# Tuning a nanobody against archaeal elongation factor 1-beta

The target, elongation factor 1-beta from Archaea: MCVQSVVLRDHKGGMIMGDVAVHVRIMPESTDVDMNAVLEKVKEILGDKLKNAEIKPFVFGLKVVEAIFVVPDEEGVLDQEVEKLSKINGIQNVEVLEVSLV

The starting binder, a 125-residue nanobody: QVQLQESGGGTVQPGGSLKLSCSAAPELYSRIDMMGWFRQAPGQEREFVAGISIGAGNTYYADSVKGRFTISRDNAMNAVYLQMNSVKAEDTAVYYCAAVLNLRRRGSDGKVDYWGQGTQVTVSS

Co-folded model of the target and the binder:
Amino acid sequence: MCVQSVVLRDHKGGMIMGDVAVHVRIMPESTDVDMNAVLEKVKEILGDKLKNAEIKPFVFGLKVVEAIFVVPDEEGVLDQEVEKLSKINGIQNVEVLEVSLV
Amino acid sequence: QVQLQESGGGTVQPGGSLKLSCSAAPELYSRIDMMGWFRQAPGQEREFVAGISIGAGNTYYADSVKGRFTISRDNAMNAVYLQMNSVKAEDTAVYYCAAVLNLRRRGSDGKVDYWGQGTQVTVSS
Repeated sequence: MCVQSVVLRDHKGGMIMGDVAVHVRIMPESTDVDMNAVLEKVKEILGDKLKNAEIKPFVFGLKVVEAIFVVPDEEGVLDQEVEKLSKINGIQNVEVLEVSLV
Repeated sequence: QVQLQESGGGTVQPGGSLKLSCSAAPELYSRIDMMGWFRQAPGQEREFVAGISIGAGNTYYADSVKGRFTISRDNAMNAVYLQMNSVKAEDTAVYYCAAVLNLRRRGSDGKVDYWGQGTQVTVSS
């Protein structure tokens, strides 16, 4: 990202290169997916990046995992984490609900 | 007024196939985030069968039908379909179309906003 590195964090402190908080919804492929196992895998994949995760009811009797994690605001970093989450066994897709500077 | 209309129900032999359709009024369809199918056998509660997101086309299935039923959508026809293959006696039920609107604005409250009137599927030899 052209803006992050150039503008300015260098000798003024770290506040110029911010982080982003990412809110995702992790969608199972069917009602039989063990969302507790998915939640544990999410914790494993995201590690220290993870700020909150919980299983929530969704439409049609499905359950989802909603998670908030923080990564550096750098090109490709968010997408890499979403890709890892999307490969959890039993997951149909990962929807990014919100991205906020922190 | 009829907002969702099912069709395609009938009698089918075990192991056979049947395709259900659900069409929505055009003004309603443009506002739907997810559509799906539920079913209800006599003396039982209505249960989820399959769902589809209208925008992205992501599909979701109950375990009991996974691998046998396929949900699809045709946005030009304002419709969703349920292809039922390898049907079993336990698939006998009234099948209801369901629609959920404004899911992102309402959060995850999960309520179905519109139901169809139902179409009977009977699996019998």

The site combines strands and loops. The target's Phe58, Val59 and Phe60 form a hydrophobic patch that meets the binder's CDR1, CDR3 and framework. The binder's CDR2 lies against the target's Met27, Leu62, Gln92 and Asn93, while nearby framework residues make polar contacts with the target's Glu29, Thr31 and Asp32.

Structures and binding outcomes here are all computed, not measured. Numbering is sequential along each chain rather than by an antibody scheme. Every substitution is in the binder, and each design is compared with the reference, the best design so far.

## Design 1: positions 60 and 100

With tryptophan in place of Tyr60 (CDR2) and isoleucine in place of Val100 (CDR3), the design comes out behind in the prediction. Tyr60 rests on the target's Met27, Leu62 and Gln92 and hydrogen-bonds to Asn93, while Val100 touches the target's Val59 and Phe60. Both replacements are larger and might crowd these sites, but the variant has no reliable pose to show it.

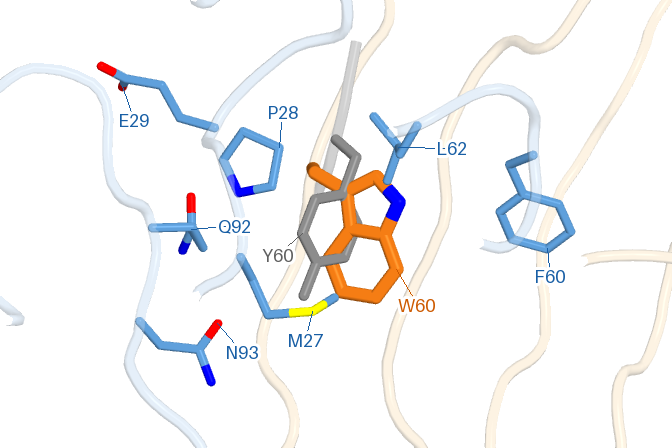
Tryptophan (orange) in place of Tyr60 (gray), with target residues in blue, including Met27, Leu62 and Asn93. Here and below, any dashes link polar atoms that lie close in one sampled model; the description keeps to bonds found in a majority of the models.

## Design 2: position 59

Isoleucine in place of Thr59, in CDR2, is inferior by the score. The backbone still hydrogen-bonds to the target's Gln92, but the binder's Tyr60 loses its bond to Asn93, and Tyr61 its backbone pairing with Thr31. The larger side chain may shift its neighbours.

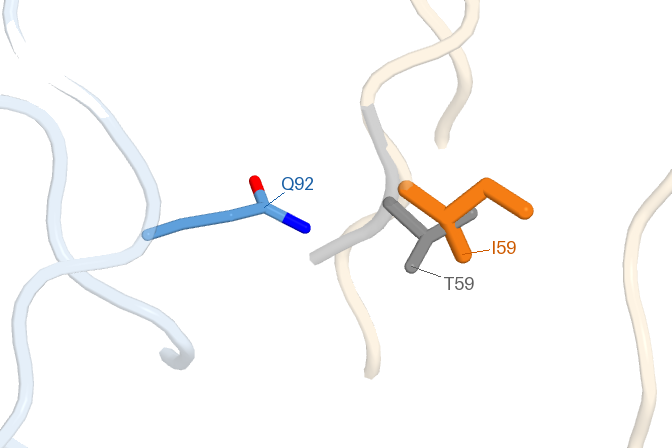
Isoleucine in place of Thr59, with the target's Gln92.

## Design 3: positions 58 and 110

Arginine in place of both Asn58 (CDR2) and Gly110 (CDR3) comes out behind in the prediction. Arg58 adds a hydrogen bond to the target's Asn93, and Arg110 reaches the target's Phe58. However, the binder's Tyr60 switches its hydrogen bond from Asn93 to Gln92, and Tyr61 loses its pairing with Thr31. The new contacts apparently do not repay the disruption.

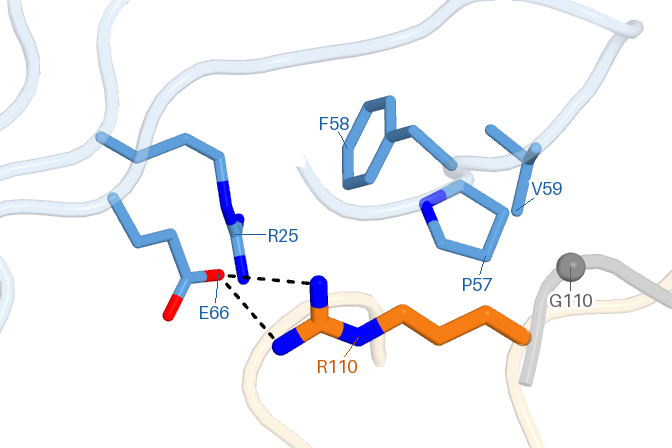
Arginine in place of Gly110, with the target's Arg25, Phe58 and Val59.

## Design 4: positions 60 and 104

Tryptophan in place of Tyr60, with asparagine in place of Arg104 (CDR3), is inferior by the score. Trp60 keeps tyrosine's packing but hydrogen-bonds to the target's Gln92 and Pro28 backbone instead of Asn93. Arg104 only grazes the target's Glu95, and Asn104 finds no lasting partner. The binder also loses Tyr61's pairing with Thr31, Lys66's salt bridge to Glu29 and Asn58's contact with Gln92.

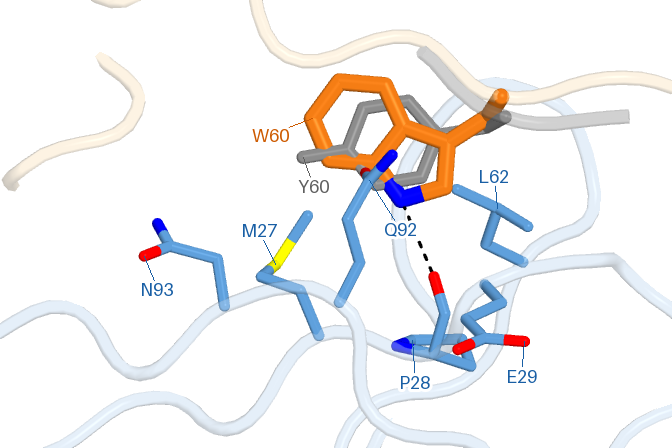
Tryptophan in place of Tyr60, with the target's Pro28, Gln92 and Asn93.

## Design 5: positions 100 and 104

Combining isoleucine in place of Val100 with asparagine in place of Arg104 leaves the design behind in the prediction. As in Design 1, which also carries Ile100, no dependable pose emerges. Valine's space against the target's Val59 and Phe60 may be tight, though Ile100 is not isolated in either design.

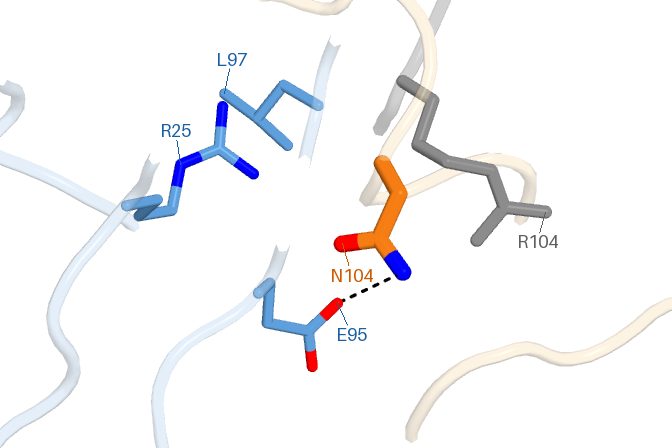
Asparagine in place of Arg104, with the target's Arg25, Glu95 and Leu97.

## Design 6: position 59

Leucine in place of Thr59 is inferior by the score. The backbone bond to the target's Gln92 disappears, and leucine only brushes Glu29. The binder's Tyr61 gains a hydrogen bond to Thr31, but Lys66 loses its salt bridge to Glu29. Like isoleucine, leucine seems to unsettle the surrounding polar contacts.

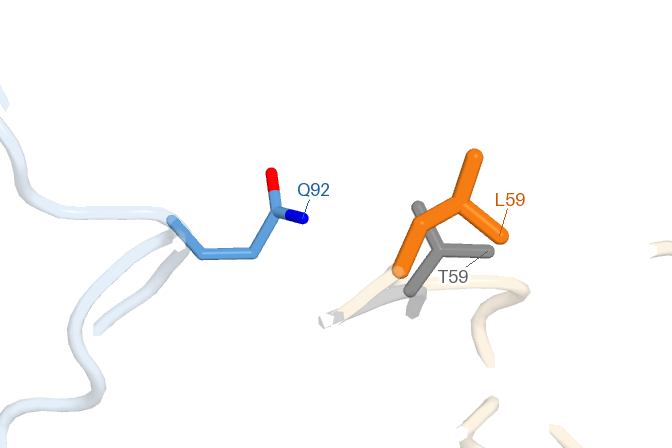
Leucine in place of Thr59, with the target's Gln92.

## Design 7: positions 36 and 103

With valine in place of Gly36 (CDR1) and tyrosine in place of Leu103 (CDR3), the design comes out behind in the prediction. Gly36 just reaches the target's Phe60, and Leu103 lies on the target's Phe58 and Val59. Either added bulk could obstruct this patch, but the pose is too uncertain to say.

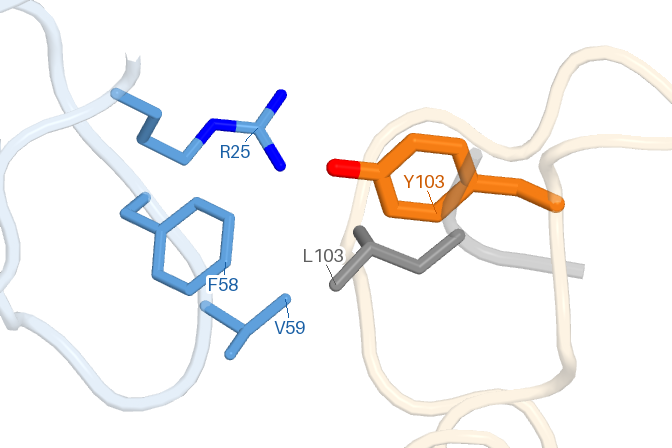
Tyrosine in place of Leu103, overlaid on the earlier pose, with the target's Arg25, Phe58 and Val59.

## Design 8: positions 103 and 110

With valine in place of Leu103 and asparagine in place of Gly110, the design comes out ahead in the prediction and becomes the reference. The smaller Val103 keeps both contacts with the target's Phe58 and Val59. Asn110 settles against Val59, which glycine hardly reaches, and the binder's Lys66 gains contact with Ser30. CDR3 may fit the patch more closely, though the credit belongs to the pair.

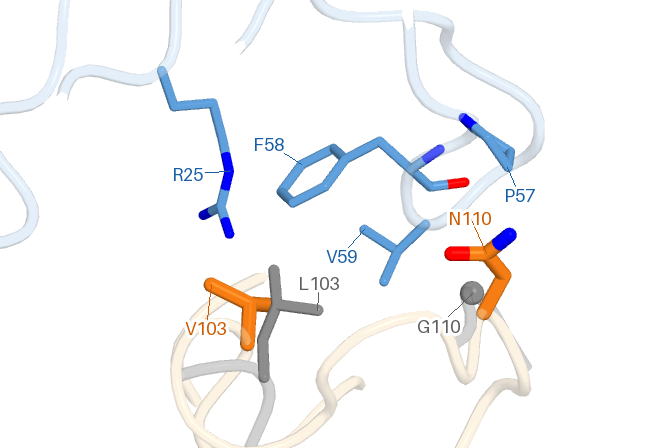
Valine in place of Leu103 and asparagine in place of Gly110, with the target's Phe58 and Val59.

## Design 9: position 60

Tryptophan in place of Tyr60, now alone, is far inferior by the score. It touches the target's Ser30 and Leu62, giving up Met27, Gln92 and the bond to Asn93. The binder's Ser108 gains contact with Lys56, but Met34 leaves Phe58, Asn58 leaves Asn93 and Tyr61 unpairs from Glu29. The larger ring appears to displace the binder.

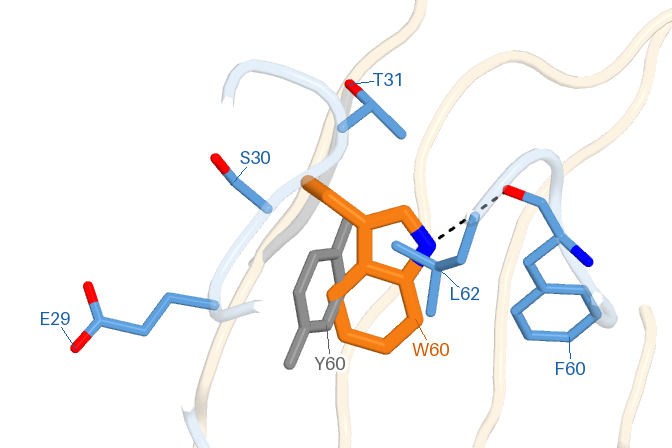
Tryptophan in place of Tyr60, the old binder overlaid on the new pose, with the target's Ser30 and Leu62.

## Design 10: positions 59 and 60

Histidine in place of Thr59 and lysine in place of Tyr60 put the design far behind in the prediction. No trustworthy pose results. A flexible, charged lysine is plausibly a poor substitute for a ring against the target's Met27 and Leu62, but histidine may contribute too.

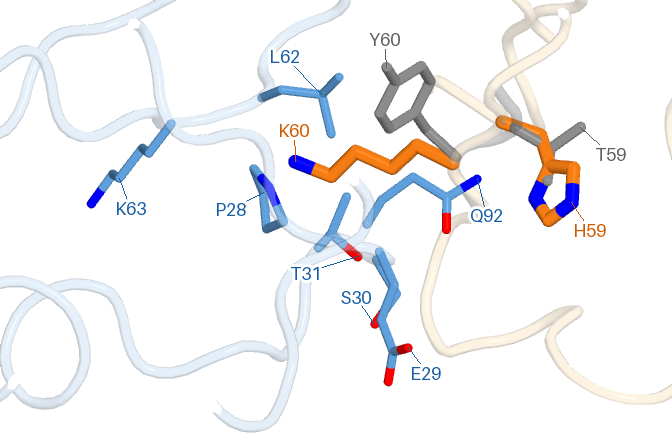
Histidine in place of Thr59 and lysine in place of Tyr60, overlaid on the earlier pose, with the target's Glu29, Leu62 and Gln92.

## Design 11: position 107

Arginine in place of Gly107, in CDR3, is far inferior by the score. Glycine has no stable target contact, whereas arginine brings positive charge close to the target's Arg25. The binder's Val103 also loses Phe58, and Asn58 loses Asn93. Repulsion is a likely cause, perhaps alongside reduced loop flexibility.

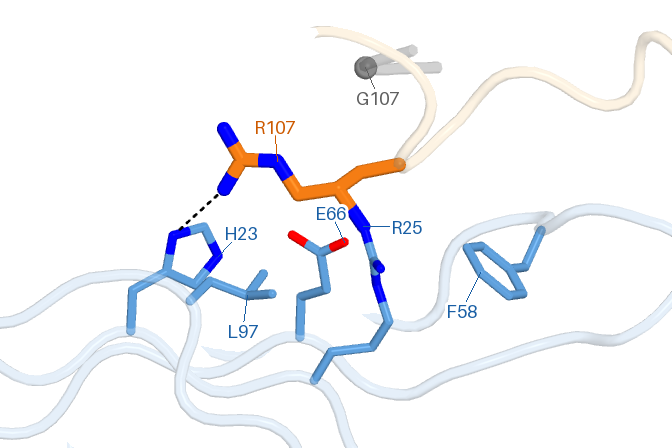
Arginine in place of Gly107, the old binder overlaid on the new pose, with the target's Arg25 and Phe58.

## Design 12: positions 103 and 110

With proline in place of Val103 and glycine in place of Asn110, the design comes out far behind in the prediction. Both outgoing residues touch the target's Val59. Proline restricts the backbone and glycine removes a side chain, so CDR3 may lose its fit, although no reliable pose confirms this.

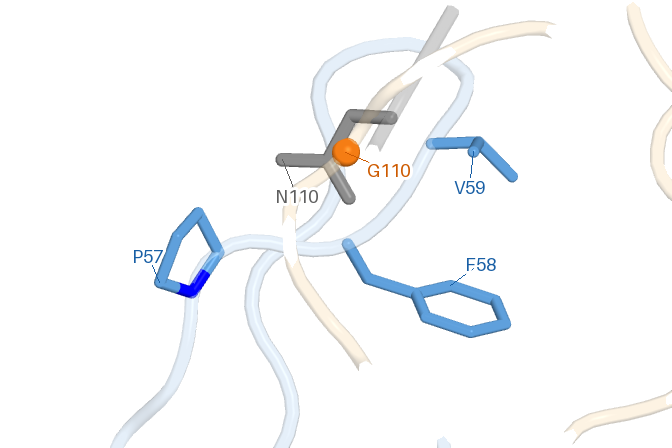
Glycine in place of Asn110, with the target's Pro57, Phe58 and Val59.

## Design 13: position 104

Asparagine in place of Arg104, on its own, is superior by the score and is carried forward. In the outgoing reference, Arg104 lies against the target's Leu97 and hydrogen-bonds to its backbone. Asn104 instead bonds to the target's Arg25, a partner that should suit a neutral amide. Designs 4 and 5 include this substitution too, so their companion substitutions or the earlier CDR3 may mask its benefit.

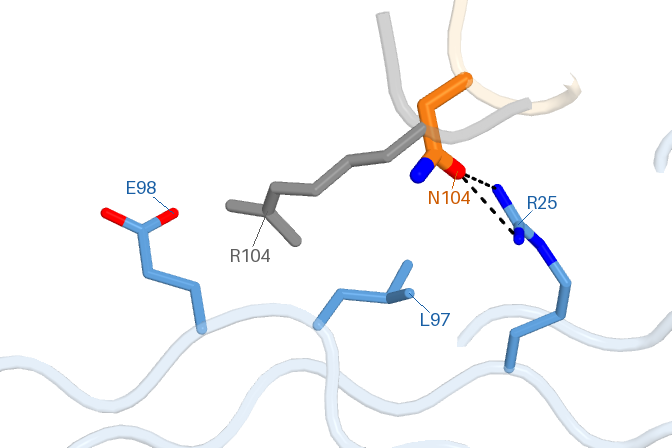
Asparagine in place of Arg104, with the target's Arg25 and Leu97.

## Design 14: positions 106 and 109

Glutamate in place of both Arg106 and Asp109, in CDR3, comes out ahead in the prediction, giving a new reference. Arg106 sits near the target's like-charged Lys56, while Glu106 makes no persistent contact. Glu109, one carbon longer than aspartate, newly reaches the target's Pro57 and Phe58. The binder's Met34 gains Val59 as Asn110 loses a contact with Phe58. Relieved repulsion and added packing could both contribute.

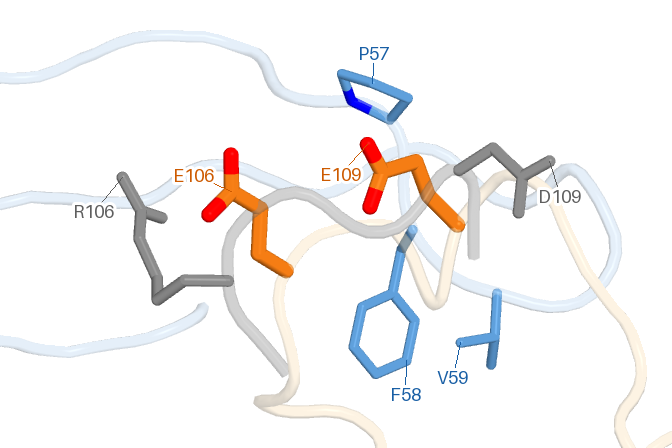
Glutamate in place of Arg106 and Asp109, the old binder overlaid on the new pose, with the target's Pro57, Phe58 and Val59.

## Design 15: position 60

Leucine in place of Tyr60 is inferior by the score. It touches the target's Pro28 and Leu62 but loses Met27 and Gln92, and has no hydroxyl for Asn93. The binder's Thr59 loses its bond to Gln92, and Met34 its contact with Val59. Hydrophobicity alone seems insufficient here.

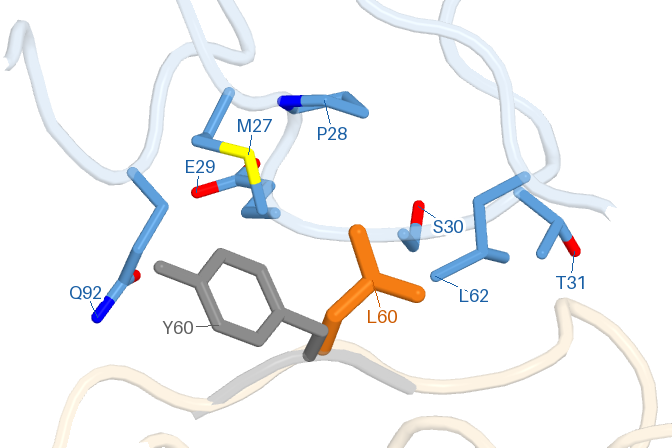
Leucine in place of Tyr60, with the target's Met27, Pro28, Leu62 and Gln92.

## Design 16: position 98

Methionine in place of Ala98, in CDR3, lands far behind in the prediction. Both residues touch the target's Phe60, but with methionine the binder's Val112 loses that ring, Met34 loses Val59 and Lys66 loses its packing on Ser30. The longer side chain probably overfills the space around Phe60.

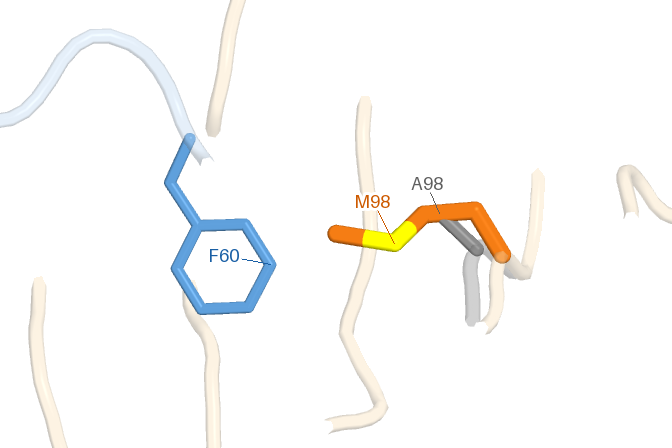
Methionine in place of Ala98, with the target's Phe60.

## What this target wants

The best overall is Design 14: QVQLQESGGGTVQPGGSLKLSCSAAPELYSRIDMMGWFRQAPGQEREFVAGISIGAGNTYYADSVKGRFTISRDNAMNAVYLQMNSVKAEDTAVYYCAAVLNVNREGSENKVDYWGQGTQVTVSS

It carries Val103, Asn104, Glu106, Glu109 and Asn110. It comes out far ahead of the start in the prediction, with a confidently modelled interface.

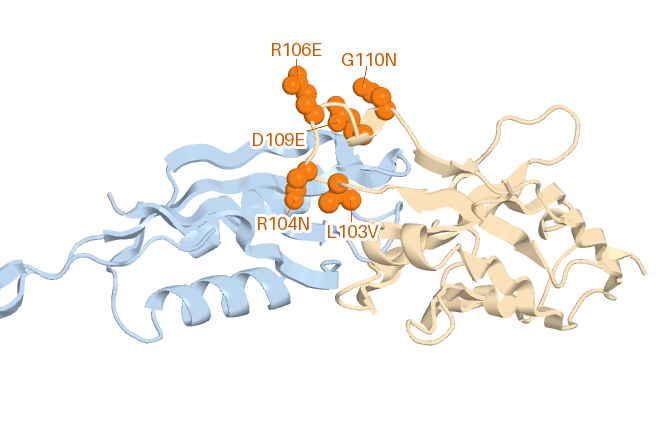
The final complex, with the target pale blue, the binder pale orange and side chains that differ from the start as orange spheres.

The predictions favor a close hydrophobic fit around the target's Phe58, Val59 and Phe60, supplied by the binder's Met34, Phe38, Phe48, Ala98, Val100, Val103 and Val112. Position 98 does better small, and designs adding bulk at 36, 100 or 103 fall behind, though always with a second substitution.

In CDR2, they favor threonine at 59 and tyrosine at 60, whose ring packs while its hydroxyl reaches the target's Asn93. The binder's Tyr61 backbone pairing with Glu29 and Thr31 is worth preserving, as is Lys66's salt bridge to Asp32.

In CDR3, the predictions favor a neutral hydrogen-bonding residue at 104, glutamates together at 106 and 109, and Asn110 paired with Val103. They disfavor positive charge near the target's Arg25, and possibly Lys56, as well as larger side chains that gain a contact at the expense of their neighbours' contacts.